# Editing a minibinder against a Mycobacterium phosphotransferase family protein

Target sequence: MTARQEDSVVGAVRGDQGFRADCSPQNWKALSEWLRGRGMVLDAVDPRQFANGLANLNYLISVDGRRVVLRRPPGGQLAEGASDMAREFRVLSRLHAHYRRAPRAVAFCDDASVLGSPFQLIEYRPGTVVSDTIPEQLAAIPSARLADEFVTALADLHAIDLDTHPELAELGRPQGFIARQIAGWNRRAHNAFDGSPPRTVEHIVTWLGAAAPDPSIKPTVLHNDFKFDNVIFDATGTAAAVIDWDMSTLGDPLFDLGVTLSYWAQADDADVIRDLGLAPSLQPGFPDRKALAVKYFAAAGREAVPVGFYLVLGRLRLAIAWQQLFVLHQRGALVGPQYAAFNRIATSVLTVTADSLSAEDI

Starting binder sequence: DDEDEDFRELMRMAQNNDRRFESGFGRPGGQLSSSELRALFRAFLSMAMRFFARADRRREEEEERRDREDDDDDD

Co-folded model of the target and the binder:
């Protein structure tokens, strides 16, 4: 074993949330029988459940002497949860050989009679996840090093050449990607505002249409939600794994950077941005967005280009996602007074973004 | 259209699971700490982004299918 079992378990517990005090039941006998039919053995190690899990349930188990994560949708949902599990398995089974930060795909099951839903088994990747604050396990690591490792992980993903990897090229439709993103988020804005989006939306969308960069940028594999929450750091501060690949697609690598930058608050941002808590970027020693982008281009071995267009698009995406969640609250699907804040967050991000267009700097 | 209906259906199901999740963070409503509220909001944002990425893929697949059909129908 390249890492001691106890060290790996402790490090892994420090991912997003660690482990729950108790493990929600799963039909472990049915899982064991299904695995045996595939020539695999579920080991007699007590399962532990990761504490995070709004979108999915995740269990640490052992199969053939190796730690794996059982990942499944909550409840018995077949349509949407099945699609996410199948997508992630399809991505990981093709990607891992070319991007070792992606976990290895171990198994996928679409037979709901086994566990009550589709599920997948994924290689377990030990380490620590950083959200908006630095966990104790990484307190000795300089923030600049964490930022360097973070952008290097993204640059390495974008170094994949689709022309020489036809199995990856089947994962999406890269031509016209930026135009489809603009059109899609504009449509979602109209839907989320009942056909009457604020003038800020029209201003942003018109600007994006006029400012769109030359489409000659070579497309590649995108994470499509690259943020610190999706990166696992080891004890030395190396970005050892990247998770949550069900969103992955093919497109413009600078869109992926723009998504990252849209989460990246800095000291001179408006309060709504600084309060989002979507990155550790306000902690001492982290670069601002311009410096982060410079680090990305250096790691990619590419000439730096202006990224303001991609930040604006990422912020439109962010704002409209918040407004879509607010619509669920308006319609009684999300119950609680806290969810009223989604509209204020959405409209404030739109205002900040629209105001930035006249001077656009990164 | 169909994306809106699918989003509503998914989020109704997630609301049932969200009530279990909120019990883990404490009570629904104004008793959450700032850090608990941010964690809850991150989780919902992540779920929404997953849904919209899936919707994007469906549209891309349909558009690609239409493009092949148009090419194949040329006489």
């Amino acid at each position: 074993m390249t890492a001691r079992q106890e060290d790996s378990v402790v490090g892994a517990v420090r991912g997003d949330q660690g482990f729950r005090a108790d493990c929600s039941p799963q039909n472990w006998k049915a899982l064991s029988e299904w695995l045996r039919g595939r020539g695999m053995v579920l080991d007699a190690v007590d399962p532990r459940q990761f504490a995070n899990g709004l979108a999915n349930l995740n269990y640490l188990i052992s199969v053939d002497g190796r730690r794996v994560v059982l990942r499944r949708p909550p409840g018995g949902q077949l349509a949407e949860g099945a699609s996410d599990m199948a997508r992630e398995f399809r991505v990981l089974s093709r990607l891992h050989a070319h991007y070792r930060r992606a976990p290895r795909a171990v198994a996928f099951c679409d037979d709901a009679s086994v566990l009550g839903s589709p599920f997948q088994l994924i290689e377990y990747r030990p380490g620590t996840v950083v959200s908006d604050t630095i966990p104790e396990q990484l307190a000795a690591i300089p923030s600049a090093r964490l930022a360097d490792e973070f952008v290097t992980a993204l640059a390495d993903l974008h170094a994949i050449d689709l022309d020489t990897h036809p199995e990856l090229a089947e994962l999406g439709r890269p031509q016209g990607f930026i135009a489809r993103q603009i059109a899609g988020w504009n449509r979602r804005a109209h839907n989320a505002f009942d056909g009457s989006p604020p003038r800020t939306v029209e201003h942003i969308v018109t600007w994006l249409g006029a400012a769109a960069p030359d489409p000659s940028i070579k497309p590649t594999v995108l994470h499509n939600d690259f943020k610190f929450d999706n990166v696992i750091f080891d004890a030395t501060g190396t970005a050892a794994a990247v998770i949550d690949w069900d969103m992955s697609t093919l497109g413009d690598p600078l869109f992926d950077l723009g998504v990252t930058l849209s989460y990246w608050a800095q000291a001179d941002d408006a309060d709504v941005i600084r309060d989002l808590g979507l990155a550790p970027s306000l902690q001492p020693g982290f670069p601002d967005r311009k410096a982060l982008a410079v680090k990305y281009f250096a790691a990619a071995g590419r000439e730096a280009v202006p990224v303001g267009f991609y930040l604006v698009l990422g912020r439109l995406r962010l704002a409209i996602a918040w407004q879509q969640l607010f619509v669920l609250h308006q319609r009684g699907a999300l119950v609680g007074p806290q969810y009223a804040a989604f509209n204020r967050i959405a409209t404030s991000v739109l205002t900040v973004t629209a105001d930035s267009l006249s001077a656009e700097d990164i | 259209d169909d994306e809106d209906e699918d989003f509503r259906e998914l989020m109704r199901m997630a609301q049932n699971n969200d009530r279990r999740f909120e019990s883990g963070f404490g009570r629904p409503g104004g008793q959450l700490s700032s850090s608990e509220l941010r964690a809850l909001f991150r989780a919902f944002l992540s779920m929404a982004m997953r849904f919209f990425a899936r919707a994007d893929r469906r549209r891309e697949e349909e558009e690609e299918r239409r493009d092949r059909e148009d090419d194949d129908d040329d006489d």

The site on this mycobacterial phosphotransferase family protein combined a hydrophobic surface, including L318, W322, L325, L328 and F342, with charged residues such as D132, R173, R188, D244 and D246. The 75-residue binder engaged it mainly through helix 2, while helix 1 reached target L328 and the loop residue L54.

All structures and effects on binding described here were computationally predicted, not measured in a laboratory. Each variant was made from the current lead, initially the starting binder, and compared with it; edits were carried forward only where stated.

## E3D and L32E

The E3D and L32E variant was predicted to be neutral. Shortening binder E3 removed its salt bridge to target R188, while loop position 32 made no lasting contact before or after. That bridge therefore appeared dispensable.

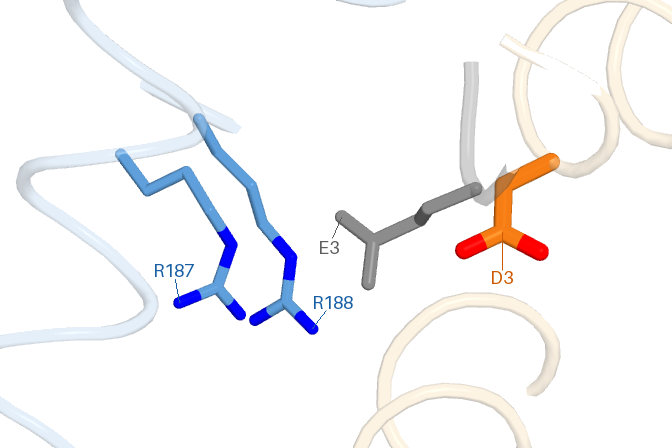
Binder edit E3D, with the old side chain in gray, the new one in orange and target R187 and R188 in blue. These views use one predicted model apiece and draw its polar contacts as dashes; the text goes by what most predictions agree on, which may be fewer bonds.

## S23R and G24E

With S23R and G24E, predicted binding was stronger, and this variant became the current lead. Neither position had engaged the target, but E24 now formed a salt bridge with target R20, while R23 remained free. The pose also shifted, moving binder F7 onto target V327 and R331 and binder L10 onto target Q324. Either the new charge pair or the repacking could explain the gain.

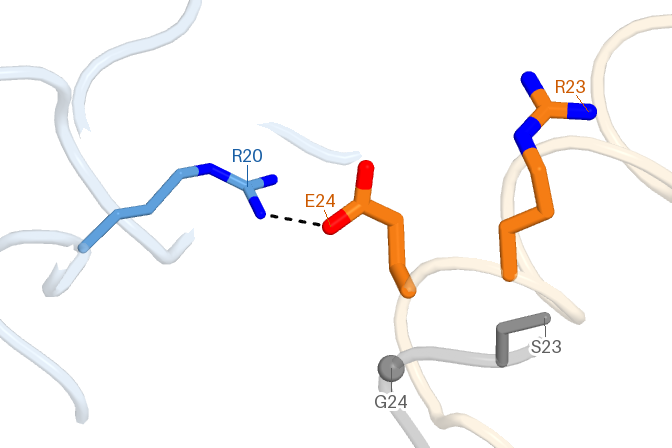
Binder edits S23R and G24E with target R20.

## R12E and A53Y

Predicted affinity decreased with R12E and A53Y. Position 12 had no persistent contact in either form. Binder Y53 kept alanine's contact with target M247 and added hydrogen bonds to target R87 and S248, but binder F52, D56 and R57 lost hydrogen bonds. The bulky ring may have displaced these neighbors.

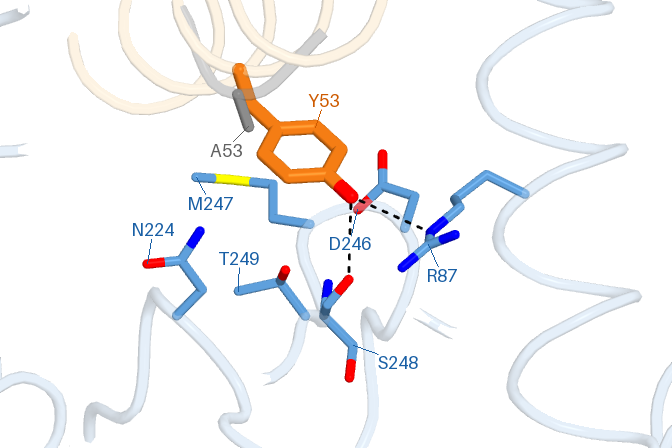
Binder edit A53Y with target R87, D246, M247 and S248.

## F21L and E63D

Together, F21L and E63D were predicted to diminish binding. Leucine preserved the contact with target L54, whereas D63 lost glutamate's salt bridge to target R173. Aspartate may have been too short, despite carrying the same charge.

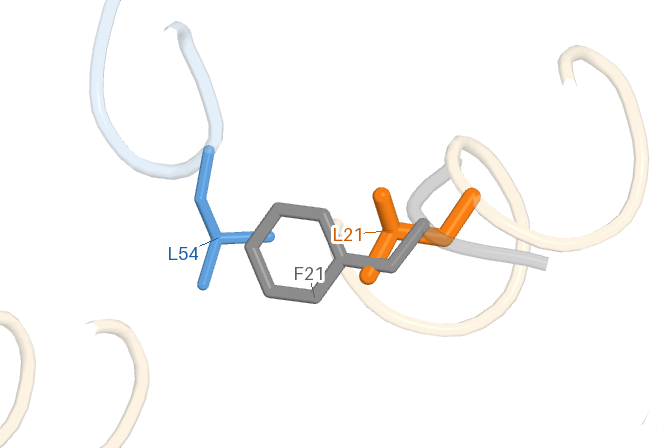
Binder edit F21L with target L54.

## L45M and F52N

The L45M and F52N variant was predicted to be deleterious. Binder M45 exchanged target L278 for A321. N52 stayed against target W185 and R188 and gained hydrogen bonds to R188 and Q324, but lost the ring's packing against A321 and Q324. Polar bonds may have been a poor substitute for nonpolar surface, although methionine could also have contributed.

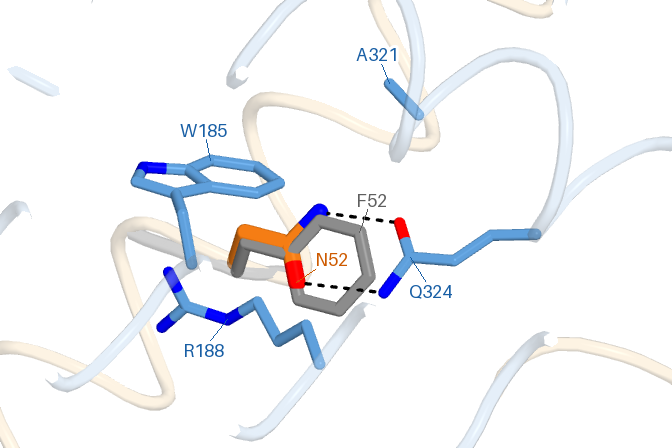
Binder edit F52N with target W185, R188, A321 and Q324.

## M13R and R59A

Predicted binding was weaker with M13R and R59A. Binder R13 gained a salt bridge to target D84 and hydrogen bonds to Q77 and E80, while A59 removed a positive charge near target R187. These favorable-looking changes do not explain the result, though binder L10 and R54 lost packing elsewhere.

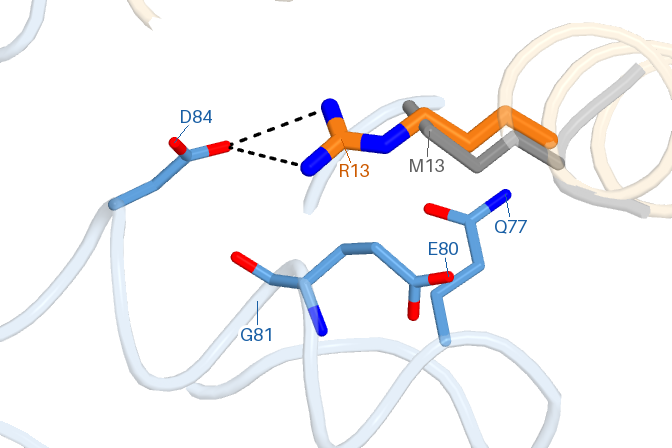
Binder edit M13R with target Q77, E80, G81 and D84.

## F21V and R59N

F21V and R59N left predicted affinity essentially unchanged. Valine still met target L54, now joined by binder N17 and F44, and N59 gave up arginine's contact with target R187. The added packing may have compensated for the smaller side chain at position 21.

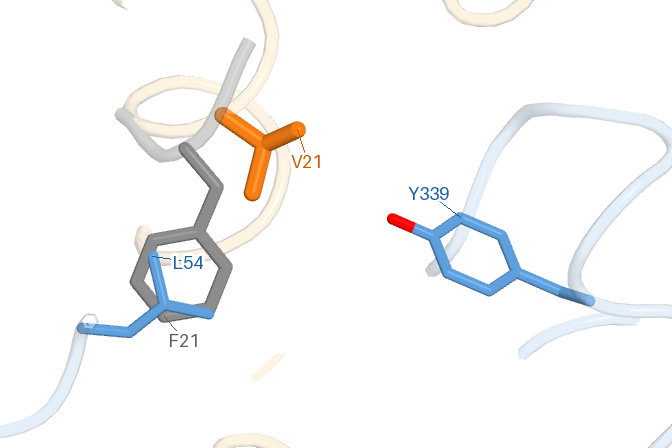
Binder edit F21V with target L54 and Y339.

## L40R and F41M

Combining L40R with F41M was predicted to diminish binding. R40 stayed against target Y339 and added a hydrogen bond to it. M41 retained target W322 and F342 but lost the ring's contacts with Q338, Y339 and I345. Poorer filling of this largely aromatic patch was a plausible cause.

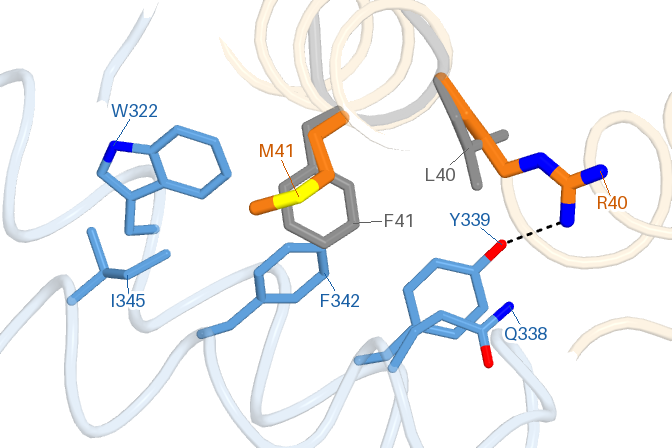
Binder edits L40R and F41M with target W322, Q338, Y339, F342 and I345.

## F7E and A53I

For F7E with A53I, predicted affinity decreased. Binder F7 had rested against target V327, L328 and R331; glutamate offered only a salt bridge to R331. I53 kept target M247 and also reached N224. Lost hydrophobic contact at position 7 or extra bulk at 53 could have been responsible.

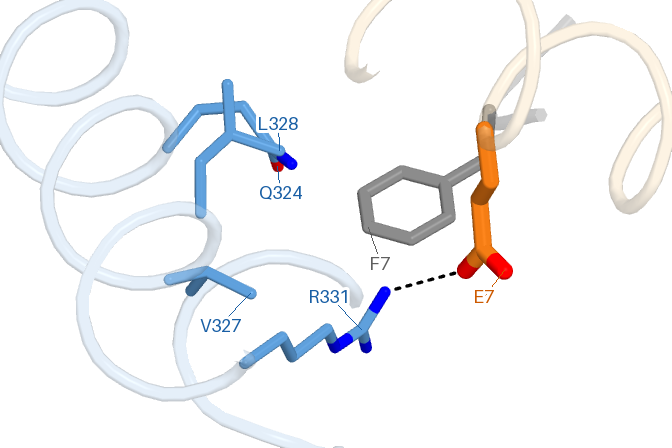
Binder edit F7E with target Q324, V327, L328 and R331.

## R38I and E63Q

R38I and E63Q were jointly predicted to be deleterious. Binder R38 had paired with target D132, and binder E63 with target R173, but the uncharged replacements only grazed these partners. This suggested that at least one of the salt bridges mattered.

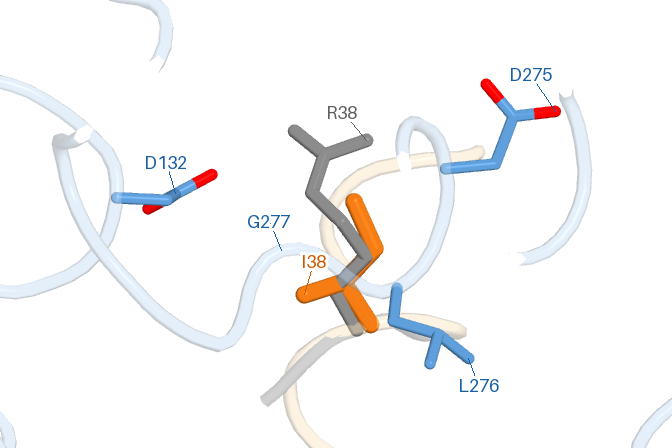
Binder edit R38I with target D132, D275, L276 and G277.

## F7N and R42P

The variant carrying F7N and R42P had weaker predicted binding. N7 lost the ring's hydrophobic contacts. P42 still touched target L278 but lacked arginine's salt bridges to target D132 and D229 and its hydrogen bond to the G277 backbone. Proline, which has no backbone amide hydrogen, may also have strained helix 2.

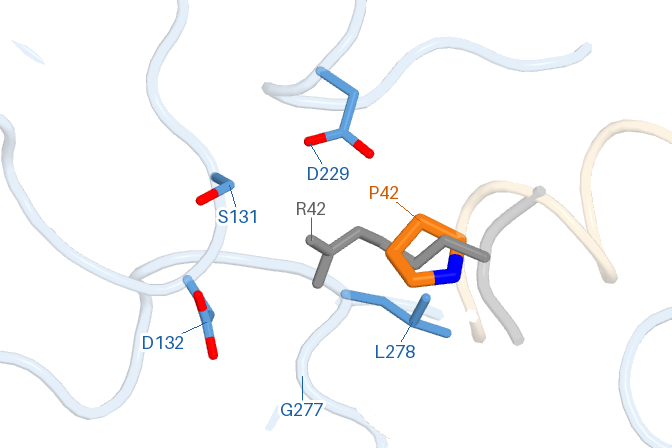
Binder edit R42P with target D132, D229, G277 and L278.

## E3L and E9R

Predicted affinity decreased after the E3L and E9R edits. Position 3 remained peripheral, while R9 settled against target E80, a seemingly suitable partner. These contacts offered no clear explanation, but binder L10, M11 and D18 lost interactions, suggesting that helix 1 sat less well.

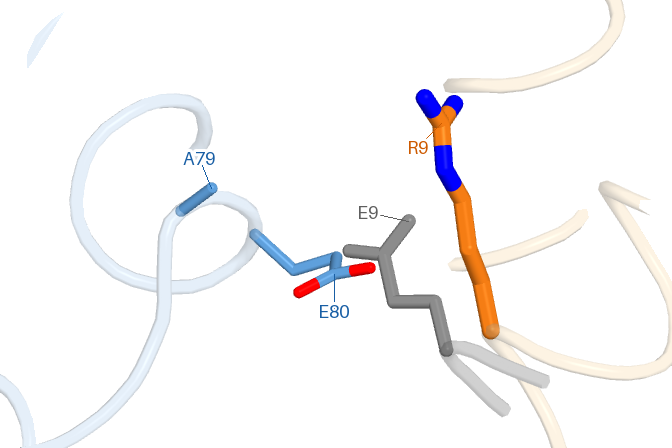
Binder edit E9R with target A79 and E80.

## Q15E and F52L

The pairing of Q15E and F52L was predicted to be deleterious. Position 15 stayed against target A333. L52 retained target W185, R188 and A321 but lost Q324 and the backbone hydrogen bond to R188. Hydrophobicity alone may not have replaced the ring's reach, although the added charge at 15 was not tested separately.

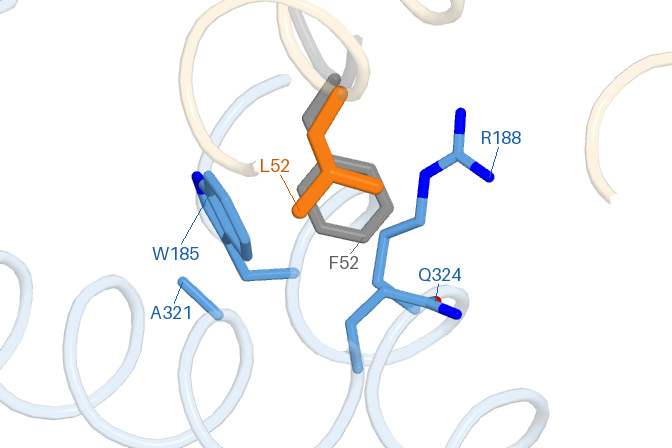
Binder edit F52L with target W185, R188, A321 and Q324.

## N16H and F52S

With N16H and F52S, predicted binding was weaker. H16 gained hydrogen bonds to the backbone of target P74 and G75. S52 hydrogen-bonded to target R188 but no longer reached A321 or Q324. As with asparagine and leucine, the missing ring was a likely, though unisolated, cause.

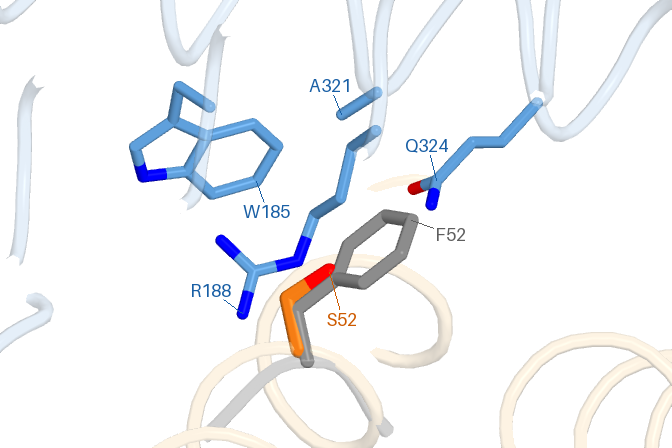
Binder edit F52S with target W185, R188, A321 and Q324.

## R20Q and F41Y

R20Q and F41Y together were predicted to be neutral. Binder Q20 still touched target L54 but lost the hydrogen bond to its backbone and the contact with P74. Y41 held target W322, F342 and, unlike methionine, I345, suggesting that another aromatic ring could serve here.

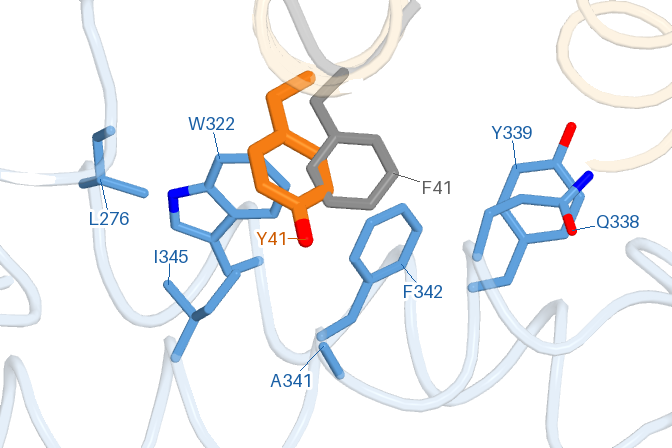
Binder edit F41Y with target W322, Y339, F342 and I345.

## A39E and L40I

A39E and L40I were predicted to boost binding, and this variant became the current lead. E39 lay against target L54, which alanine had only grazed, while I40 largely withdrew from target Y339. Binder F25 replaced binder R20 in packing against L54, and binder R12 paired with target E80. That salt bridge had also appeared in variants with weaker predicted binding, so repacking around L54 seemed the likelier explanation.

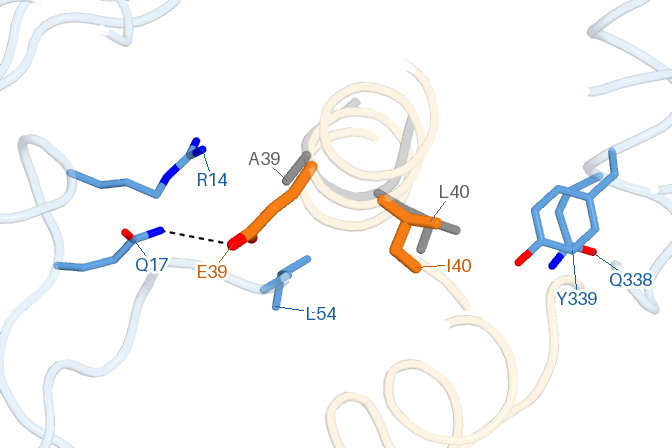
Binder edits A39E and L40I with target R14, L54 and Y339.

## The final design and the preferences of the site

The best design overall carried S23R, G24E, A39E and L40I.

Final binder sequence: DDEDEDFRELMRMAQNNDRRFEREFGRPGGQLSSSELREIFRAFLSMAMRFFARADRRREEEEERRDREDDDDDD

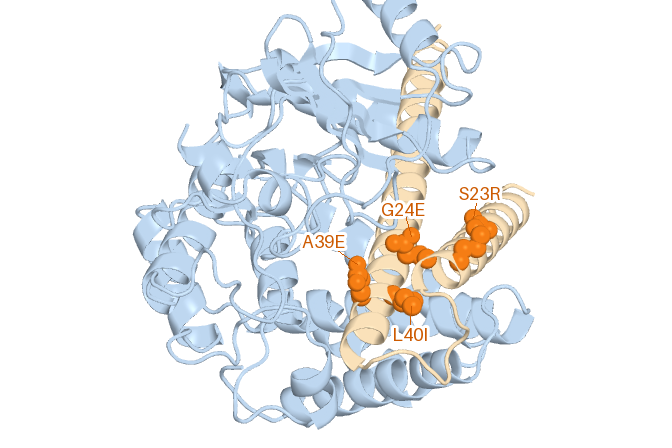
The final complex, with the target in pale blue, the binder in pale orange and side chains that differ from the start as orange spheres.

Because edits came in pairs, preferences at single positions remain inferences. The predictions favor aromatic binder residues at the main packing sites: F7 against target V327 and L328, phenylalanine or tyrosine at 41 against target W322, F342 and I345, and F52 against target W185, A321 and Q324. Around these, they favor long, complementary charged side chains, with binder R38 and R42 facing target D132, binder E63 facing target R173 and binder E24 facing target R20. A side chain at 39 long enough to reach target L54 also appears useful.

The predictions argue against replacing those rings with aliphatic or small polar residues, enlarging binder A53, shortening or neutralizing binder E63, and placing proline at 42. New hydrogen bonds and salt bridges often failed to improve predicted binding when existing packing was lost.